# Nanobody design against a YCII-related domain-containing protein

The target is a YCII-related domain-containing protein.

Target sequence: MYFLLFYDYIENVVDKRTPYREAHLALVNEYLEQGEIQLAGAFADPVDGAVLVFKTENKEHIEEFVRQDPYVQNGLVTKWRIREWRVVTGK

Starting nanobody, numbered sequentially along the chain: QVQLQESGGGLVQAGGSLRLSCAASGRTSGIYPMAWFRQTPGKEREFVAAINLSSGSTLYADSVKGRLTISRGNAKNTVSLQMNVLKPDDTAVYYCAAEALIDGRWRIYWGQGTQVTVSS

Predicted structure:
Amino acid sequence: MYFLLFYDYIENVVDKRTPYREAHLALVNEYLEQGEIQLAGAFADPVDGAVLVFKTENKEHIEEFVRQDPYVQNGLVTKWRIREWRVVTGK
Amino acid sequence: QVQLQESGGGLVQAGGSLRLSCAASGRTSGIYPMAWFRQTPGKEREFVAAINLSSGSTLYADSVKGRLTISRGNAKNTVSLQMNVLKPDDTAVYYCAAEALIDGRWRIYWGQGTQVTVSS
């Protein structure tokens, strides 16, 4: 199954995320290497949110990612939500 | 595609000062932000300070506030770390880091590190 994880960021997150950036990207890469994250990115102009594309049979794996994320733990993410995504096209 | 060169490390007495410098070269357009981290053997790298090269906005670890100052250097894509009232606990390898947007992707680049040793 595919899911979208949405993050909403604090104002000026690019200036605030530096202490946590390496650990955050390492976590994302870990999930990417395991095949659960397929694609991840932040919005541009402004950088006020992100979308992470998950492929998993267990939504709890996404919730576990959120709990581990230094961005969440350190208050850079003001709101997050998970939506099932029924893919029509792309690979 | 981005190279970082640190300088200014060395041996100093407790209470002394050092100034570290870092210069970025290569594909340097779109660098945001530049930062200093430090590492002691057997521990993970620890954040020290960061600066947005565009706005001049700074961020500091609590452990260094009031003693260490990050600033933009005189040359383009250069930062410095003024280190005052140094303590033995400040002994570490200091790494410069930069994040750059290259080909639509954010990438983190690290320097080789410069040793700072604070003797008691």

The structures and binding outcomes described here are all computational predictions, not measurements.

## CDR3 positions 99 and 108

The first variant puts alanine in place of the nanobody's Glu99, in CDR3, and is predicted to bind far more weakly than the starting design. Glu99 forms salt bridges with the target's Arg17 and Arg21 and packs against Arg21. Alanine has no charge to pair with these arginines, which probably explains why the variant finds no reliable binding pose.

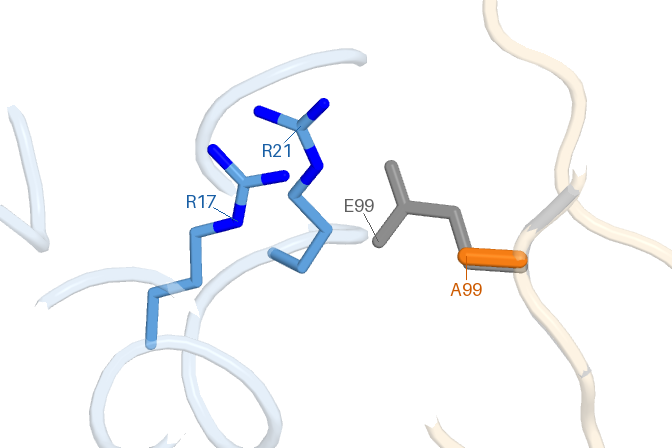
Alanine (new, orange) in place of Glu99 (old, gray), laid onto the earlier design's pose, with target Arg17 and Arg21 in blue. Only one of the repeated predictions is pictured each time, with dashes for its possible hydrogen bonds; only those that persist from model to model count as bonds in the text.

Proline in place of Glu99 also ranks far below the starting design. Again the salt bridges cannot form, and the model cannot place the nanobody with confidence. Proline may also constrain the backbone, but the missing carboxylate is the simpler explanation, since alanine fares poorly too.

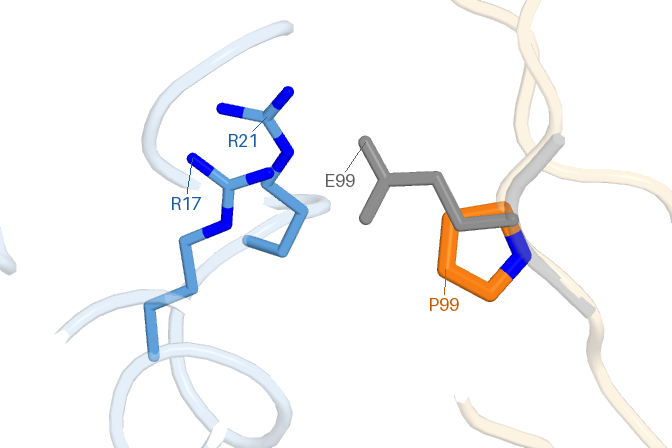
Proline in place of Glu99, laid onto the earlier design's pose, with target Arg17 and Arg21.

Further along CDR3, leucine in place of Ile108 is predicted to improve binding, and this variant becomes the running best. Isoleucine packs against the target's Arg21, whereas leucine packs against Glu22. Both are hydrophobic and equal in size, but leucine branches further from the backbone, which may fit better against the carbon stems of these charged helix residues.

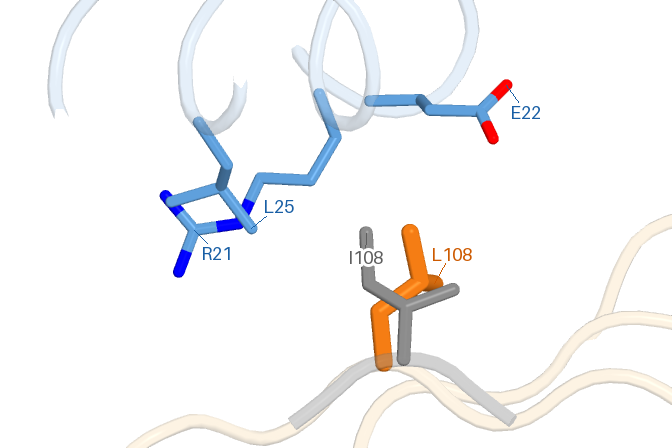
Leucine in place of Ile108, with target Arg21, Glu22 and Leu25.

With aspartate in place of Glu99, the design ranks higher still, and the mutation is carried forward. Aspartate preserves the salt bridges to the target's Arg17 and Arg21 and the packing on Arg21, while the nanobody's Leu108 now reaches Arg21 as well. The shorter side chain seems to supply the same charge while allowing a snugger fit nearby.

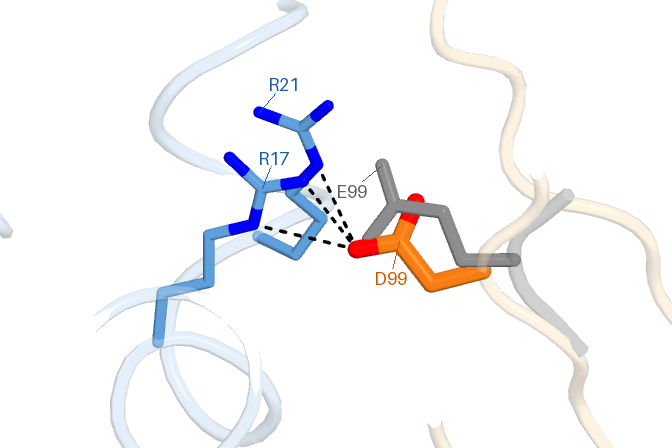
Aspartate in place of Glu99, with target Arg17 and Arg21.

## CDR2 position 52 and CDR1 position 33

Histidine in place of Asn52, in CDR2, is predicted to bind more weakly than the running best, so asparagine stays. Asn52 both hydrogen-bonds to the target's Asp15 and packs against it, while histidine keeps only the packing. The small amide is probably better placed than the bulkier ring to donate a hydrogen bond to this carboxylate.

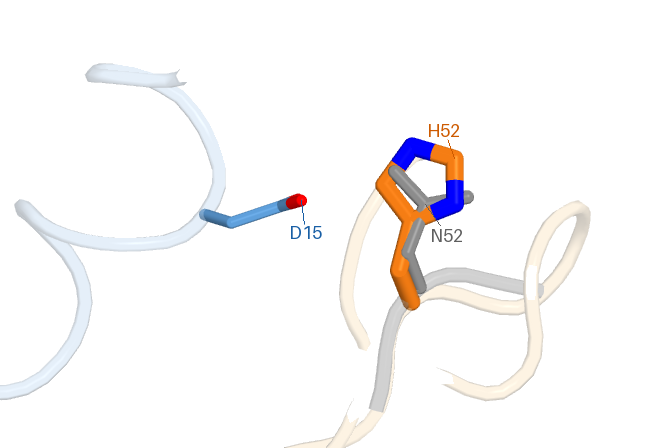
Histidine in place of Asn52, with target Asp15.

In CDR1, alanine in place of Pro33 is strongly disfavored by the calculation. Proline only grazes the target's Val14, Asp15 and Thr18 in the running best, and alanine makes no consistent contact. So small a loss hardly explains the size of the effect, though alanine may leave space unfilled or hold the loop less firmly.

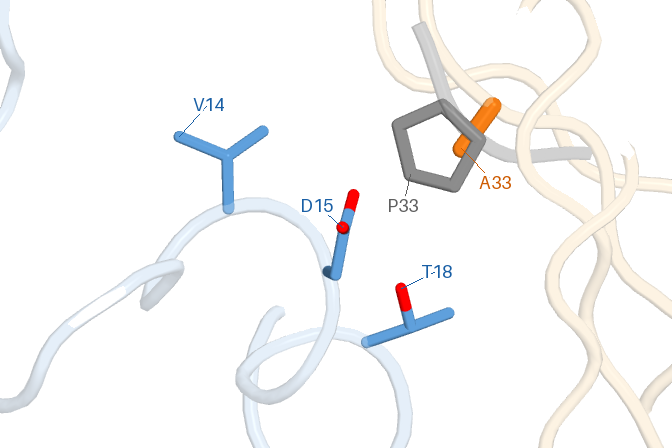
Alanine in place of Pro33, with target Val14, Asp15 and Thr18.

## The CDR3 face of the interface

Isoleucine in place of Leu108 restores the original residue, now alongside Asp99, and the predicted effect is negative. Leucine packs on the target's Arg21 and Glu22, but isoleucine touches only Arg21. The nanobody's framework residue Trp110 also loses its packing on Glu22, suggesting that the shape at position 108 affects how its neighbors sit.

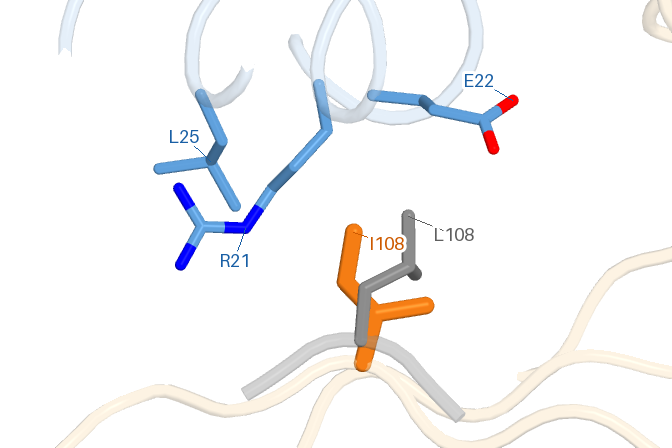
Isoleucine in place of Leu108, with target Arg21, Glu22 and Leu25.

Asparagine in place of Asp99 is predicted to impair binding severely. No dependable pose emerges to replace the one in which aspartate pairs with the target's Arg17 and Arg21. Asparagine is nearly the same size and shape but neutral, so this comparison points to the negative charge as the feature that matters.

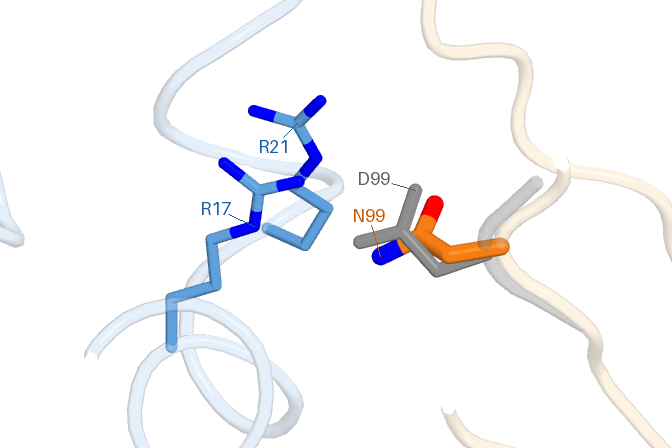
Asparagine in place of Asp99, laid onto the earlier design's pose, with target Arg17 and Arg21.

## CDR1 positions 33 and 35, and CDR3

The variant with isoleucine in place of Pro33 is predicted to bind more tightly and takes over as the running best. Where proline only brushes the target, isoleucine packs against Val14. Pairing a branched hydrocarbon with the target's valine buries nonpolar surface, a likely source of the gain.

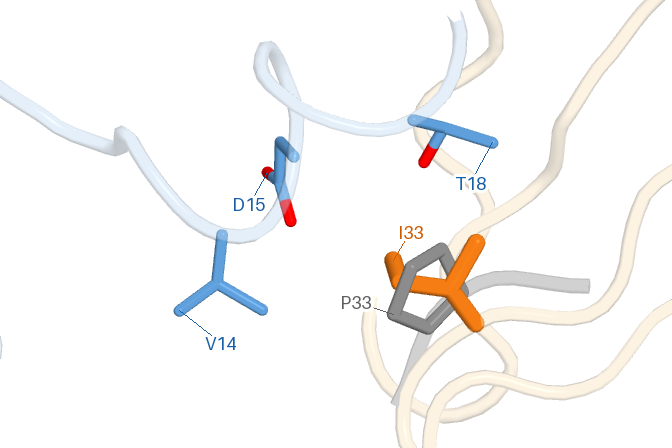
Isoleucine in place of Pro33, with target Val14, Asp15 and Thr18.

Leucine in place of Ile33 ranks far lower, and isoleucine is retained. Leucine packs on the target's Thr18 instead of Val14. In CDR3, the nanobody's Trp106 loses its packing on Arg17, and Leu108 loses its packing on Arg21. Hydrophobicity alone is apparently not enough at position 33, where a different branch point seems to shift the fit across the interface.

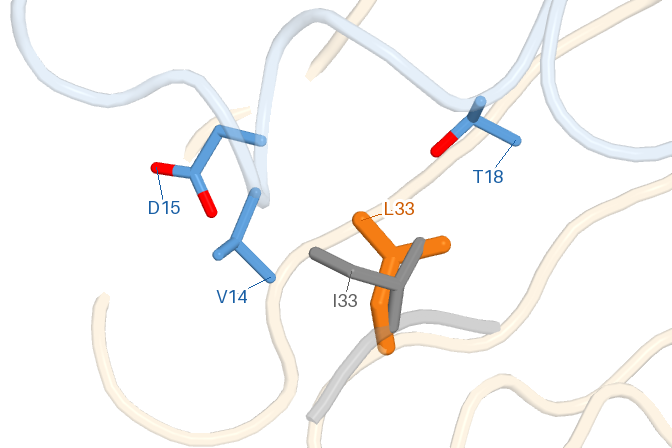
Leucine in place of Ile33, with target Val14, Asp15 and Thr18.

Isoleucine in place of Leu108, this time with Ile33 present, is again disfavored by the calculation. The side chain keeps its packing on the target's Arg21 and gives up Glu22. Seeing this in different backgrounds supports the idea that leucine's advantage lies in reaching Glu22.

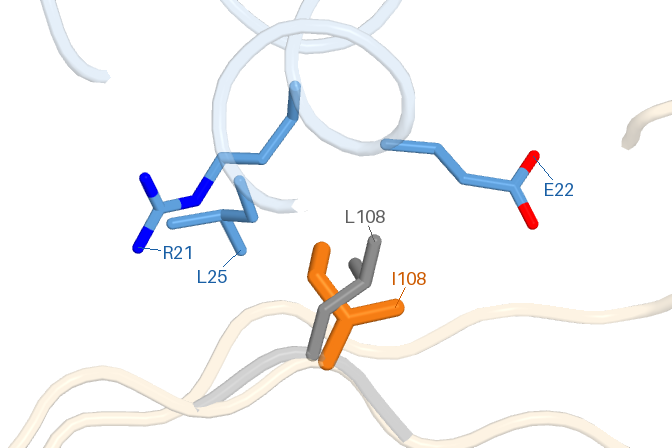
Isoleucine in place of Leu108 in the Ile33 background, with target Arg21, Glu22 and Leu25.

Aspartate in place of Ala35, in CDR1, has a large negative predicted effect. Alanine lies at the edge of contact with the target's Thr18, and with aspartate the complex has no trustworthy pose. A larger, charged group may be hard to accommodate here, since threonine offers no opposite charge to offset the cost of burying it.

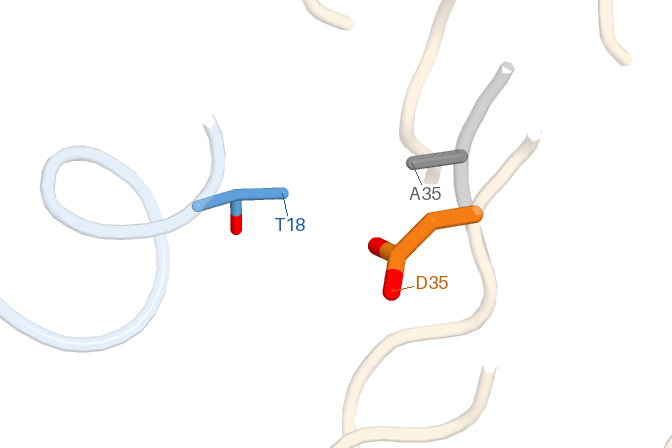
Aspartate in place of Ala35, with target Thr18.

With tyrosine in place of Asp99, the nanobody is predicted to bind much more weakly. The model settles on no convincing arrangement of the complex. An aromatic ring can stack against arginine, but here it does not appear to substitute for the salt bridges to the target's Arg17 and Arg21, in line with the other neutral residues tried at this position.

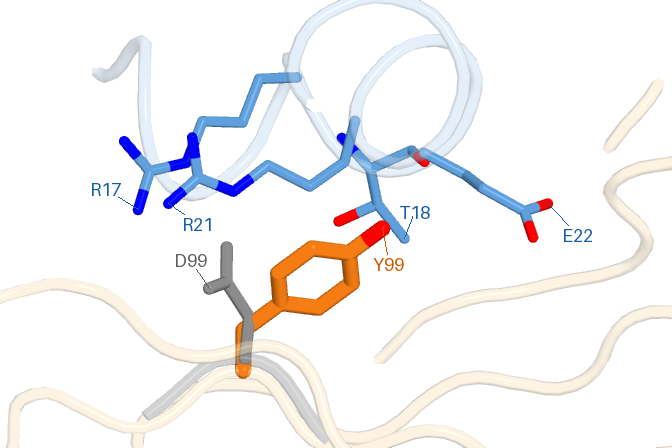
Tyrosine in place of Asp99, laid onto the earlier design's pose, with target Arg17, Thr18, Arg21 and Glu22.

## CDR2 positions 59 and 57

Tyrosine in place of Leu59 ranks about level with the running best, which keeps its leucine. Leu59 packs on the target's Lys16 and Pro19. Tyrosine keeps Lys16, loses Pro19, and both packs on and hydrogen-bonds to Asp15, which the nanobody's Ile33 now touches too. The new contacts may simply balance the lost nonpolar packing on proline.

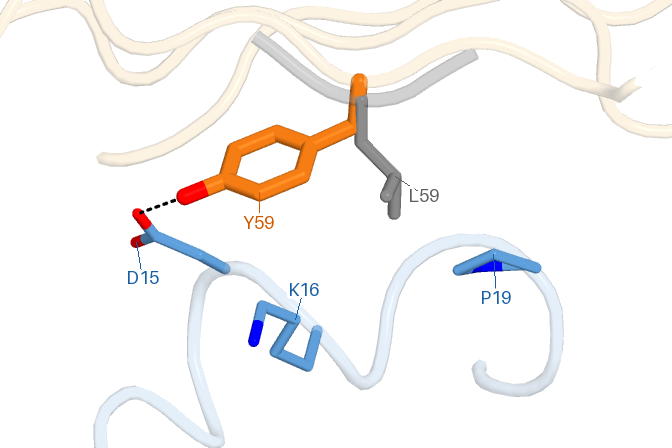
Tyrosine in place of Leu59, with target Asp15, Lys16 and Pro19.

Glutamate in place of Ser57 leaves predicted binding essentially unchanged and is not carried forward. Either residue makes only glancing contact with the target's Asp15, and glutamate forms no salt bridge with nearby Lys16. The position probably lies at the rim of the interface, where an added charge can remain in water.

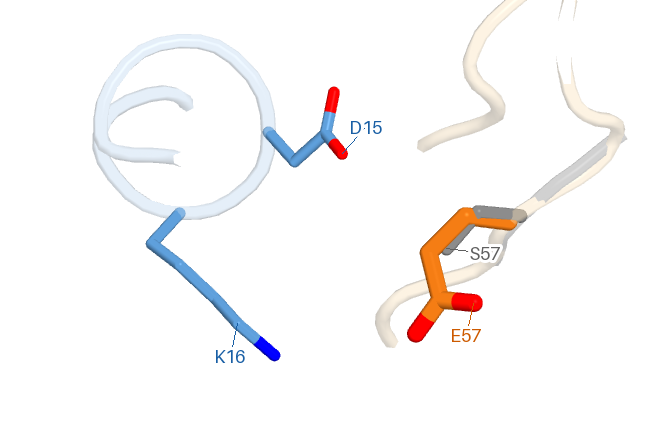
Glutamate in place of Ser57, with target Asp15 and Lys16.

## CDR3 position 108

Aspartate in place of Leu108 ranks far below the running best. It packs on the target's Arg21 and adds a salt bridge to it, but loses the packing on Glu22. The new charge sits near both the target's Glu22 and the nanobody's Asp99, so repulsion and the loss of nonpolar surface may outweigh the ion pair. An extra salt bridge does not guarantee a better design.

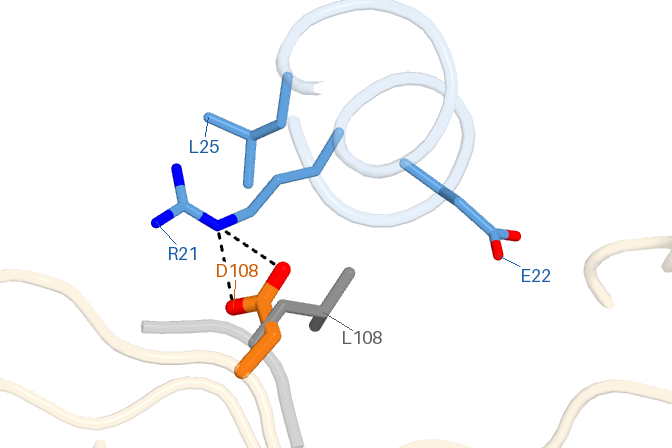
Aspartate in place of Leu108, with target Arg21, Glu22 and Leu25.

Tyrosine in place of Leu108 is predicted to impair binding, so leucine remains. Tyrosine packs on the target's Arg21 but not on Glu22. Elsewhere, the nanobody's Ile33 gains contact with Asp15, while Trp106 loses its packing on Arg17. The larger ring may nudge CDR3 out of position and, like isoleucine and aspartate, it misses the Glu22 contact.

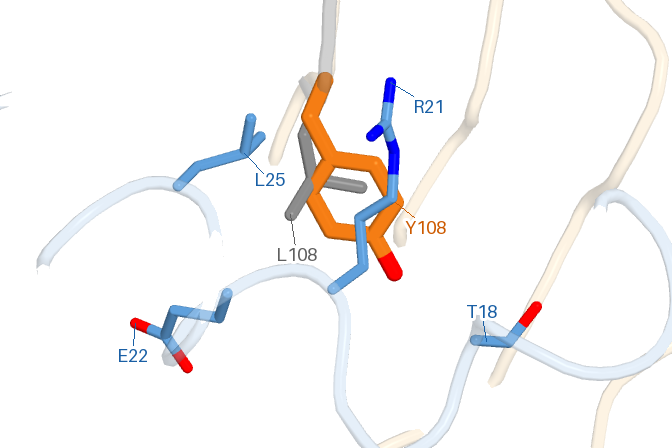
Tyrosine in place of Leu108, with target Thr18, Arg21, Glu22 and Leu25.

## The whole interface

The best design overall carries isoleucine in place of Pro33, aspartate in place of Glu99 and leucine in place of Ile108. It ranks far higher than the starting nanobody, and its interface is predicted with confidence.

Final sequence: QVQLQESGGGLVQAGGSLRLSCAASGRTSGIYIMAWFRQTPGKEREFVAAINLSSGSTLYADSVKGRLTISRGNAKNTVSLQMNVLKPDDTAVYYCAADALIDGRWRLYWGQGTQVTVSS

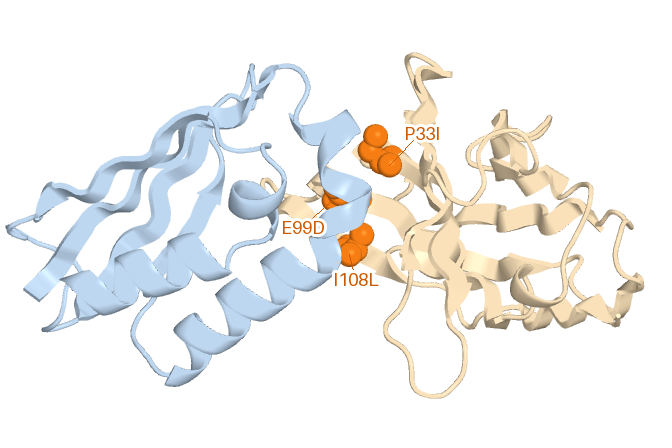
The final complex, with the target in pale blue, the nanobody in pale orange and the side chains that differ from the start as orange spheres.

The predictions favor a binder that covers the target's helical surface from Val14 to Glu22 with a well-placed negative charge and closely fitted packing. The target's Arg17 and Arg21 call for an acid at nanobody position 99, with aspartate preferred over glutamate. Leucine is favored at 108, where it spans Arg21 and Glu22, and isoleucine at 33, against Val14. Asparagine at 52 supplies a hydrogen bond to Asp15. Positions 57 and 59 look more tolerant, although only one replacement is tested at each.

Other nanobody residues support the modelled interface without being tested by mutation. Tyr32 and Trp106 pack on the target's Val14, and Trp106 also on Arg17. Phe37, Phe47 and Ala50 cover Thr18, with Phe47 extending to Pro19. Trp110 packs on Glu22, and Arg45 forms a salt bridge with it.

The calculations argue most strongly against a neutral residue at 99, aspartate at 35 or 108, and alanine or leucine at 33. Histidine at 52 and isoleucine or tyrosine at 108 are also disfavored, though less severely. Shape appears to matter alongside chemistry, since leucine and isoleucine are preferred at different positions and are not interchangeable at either.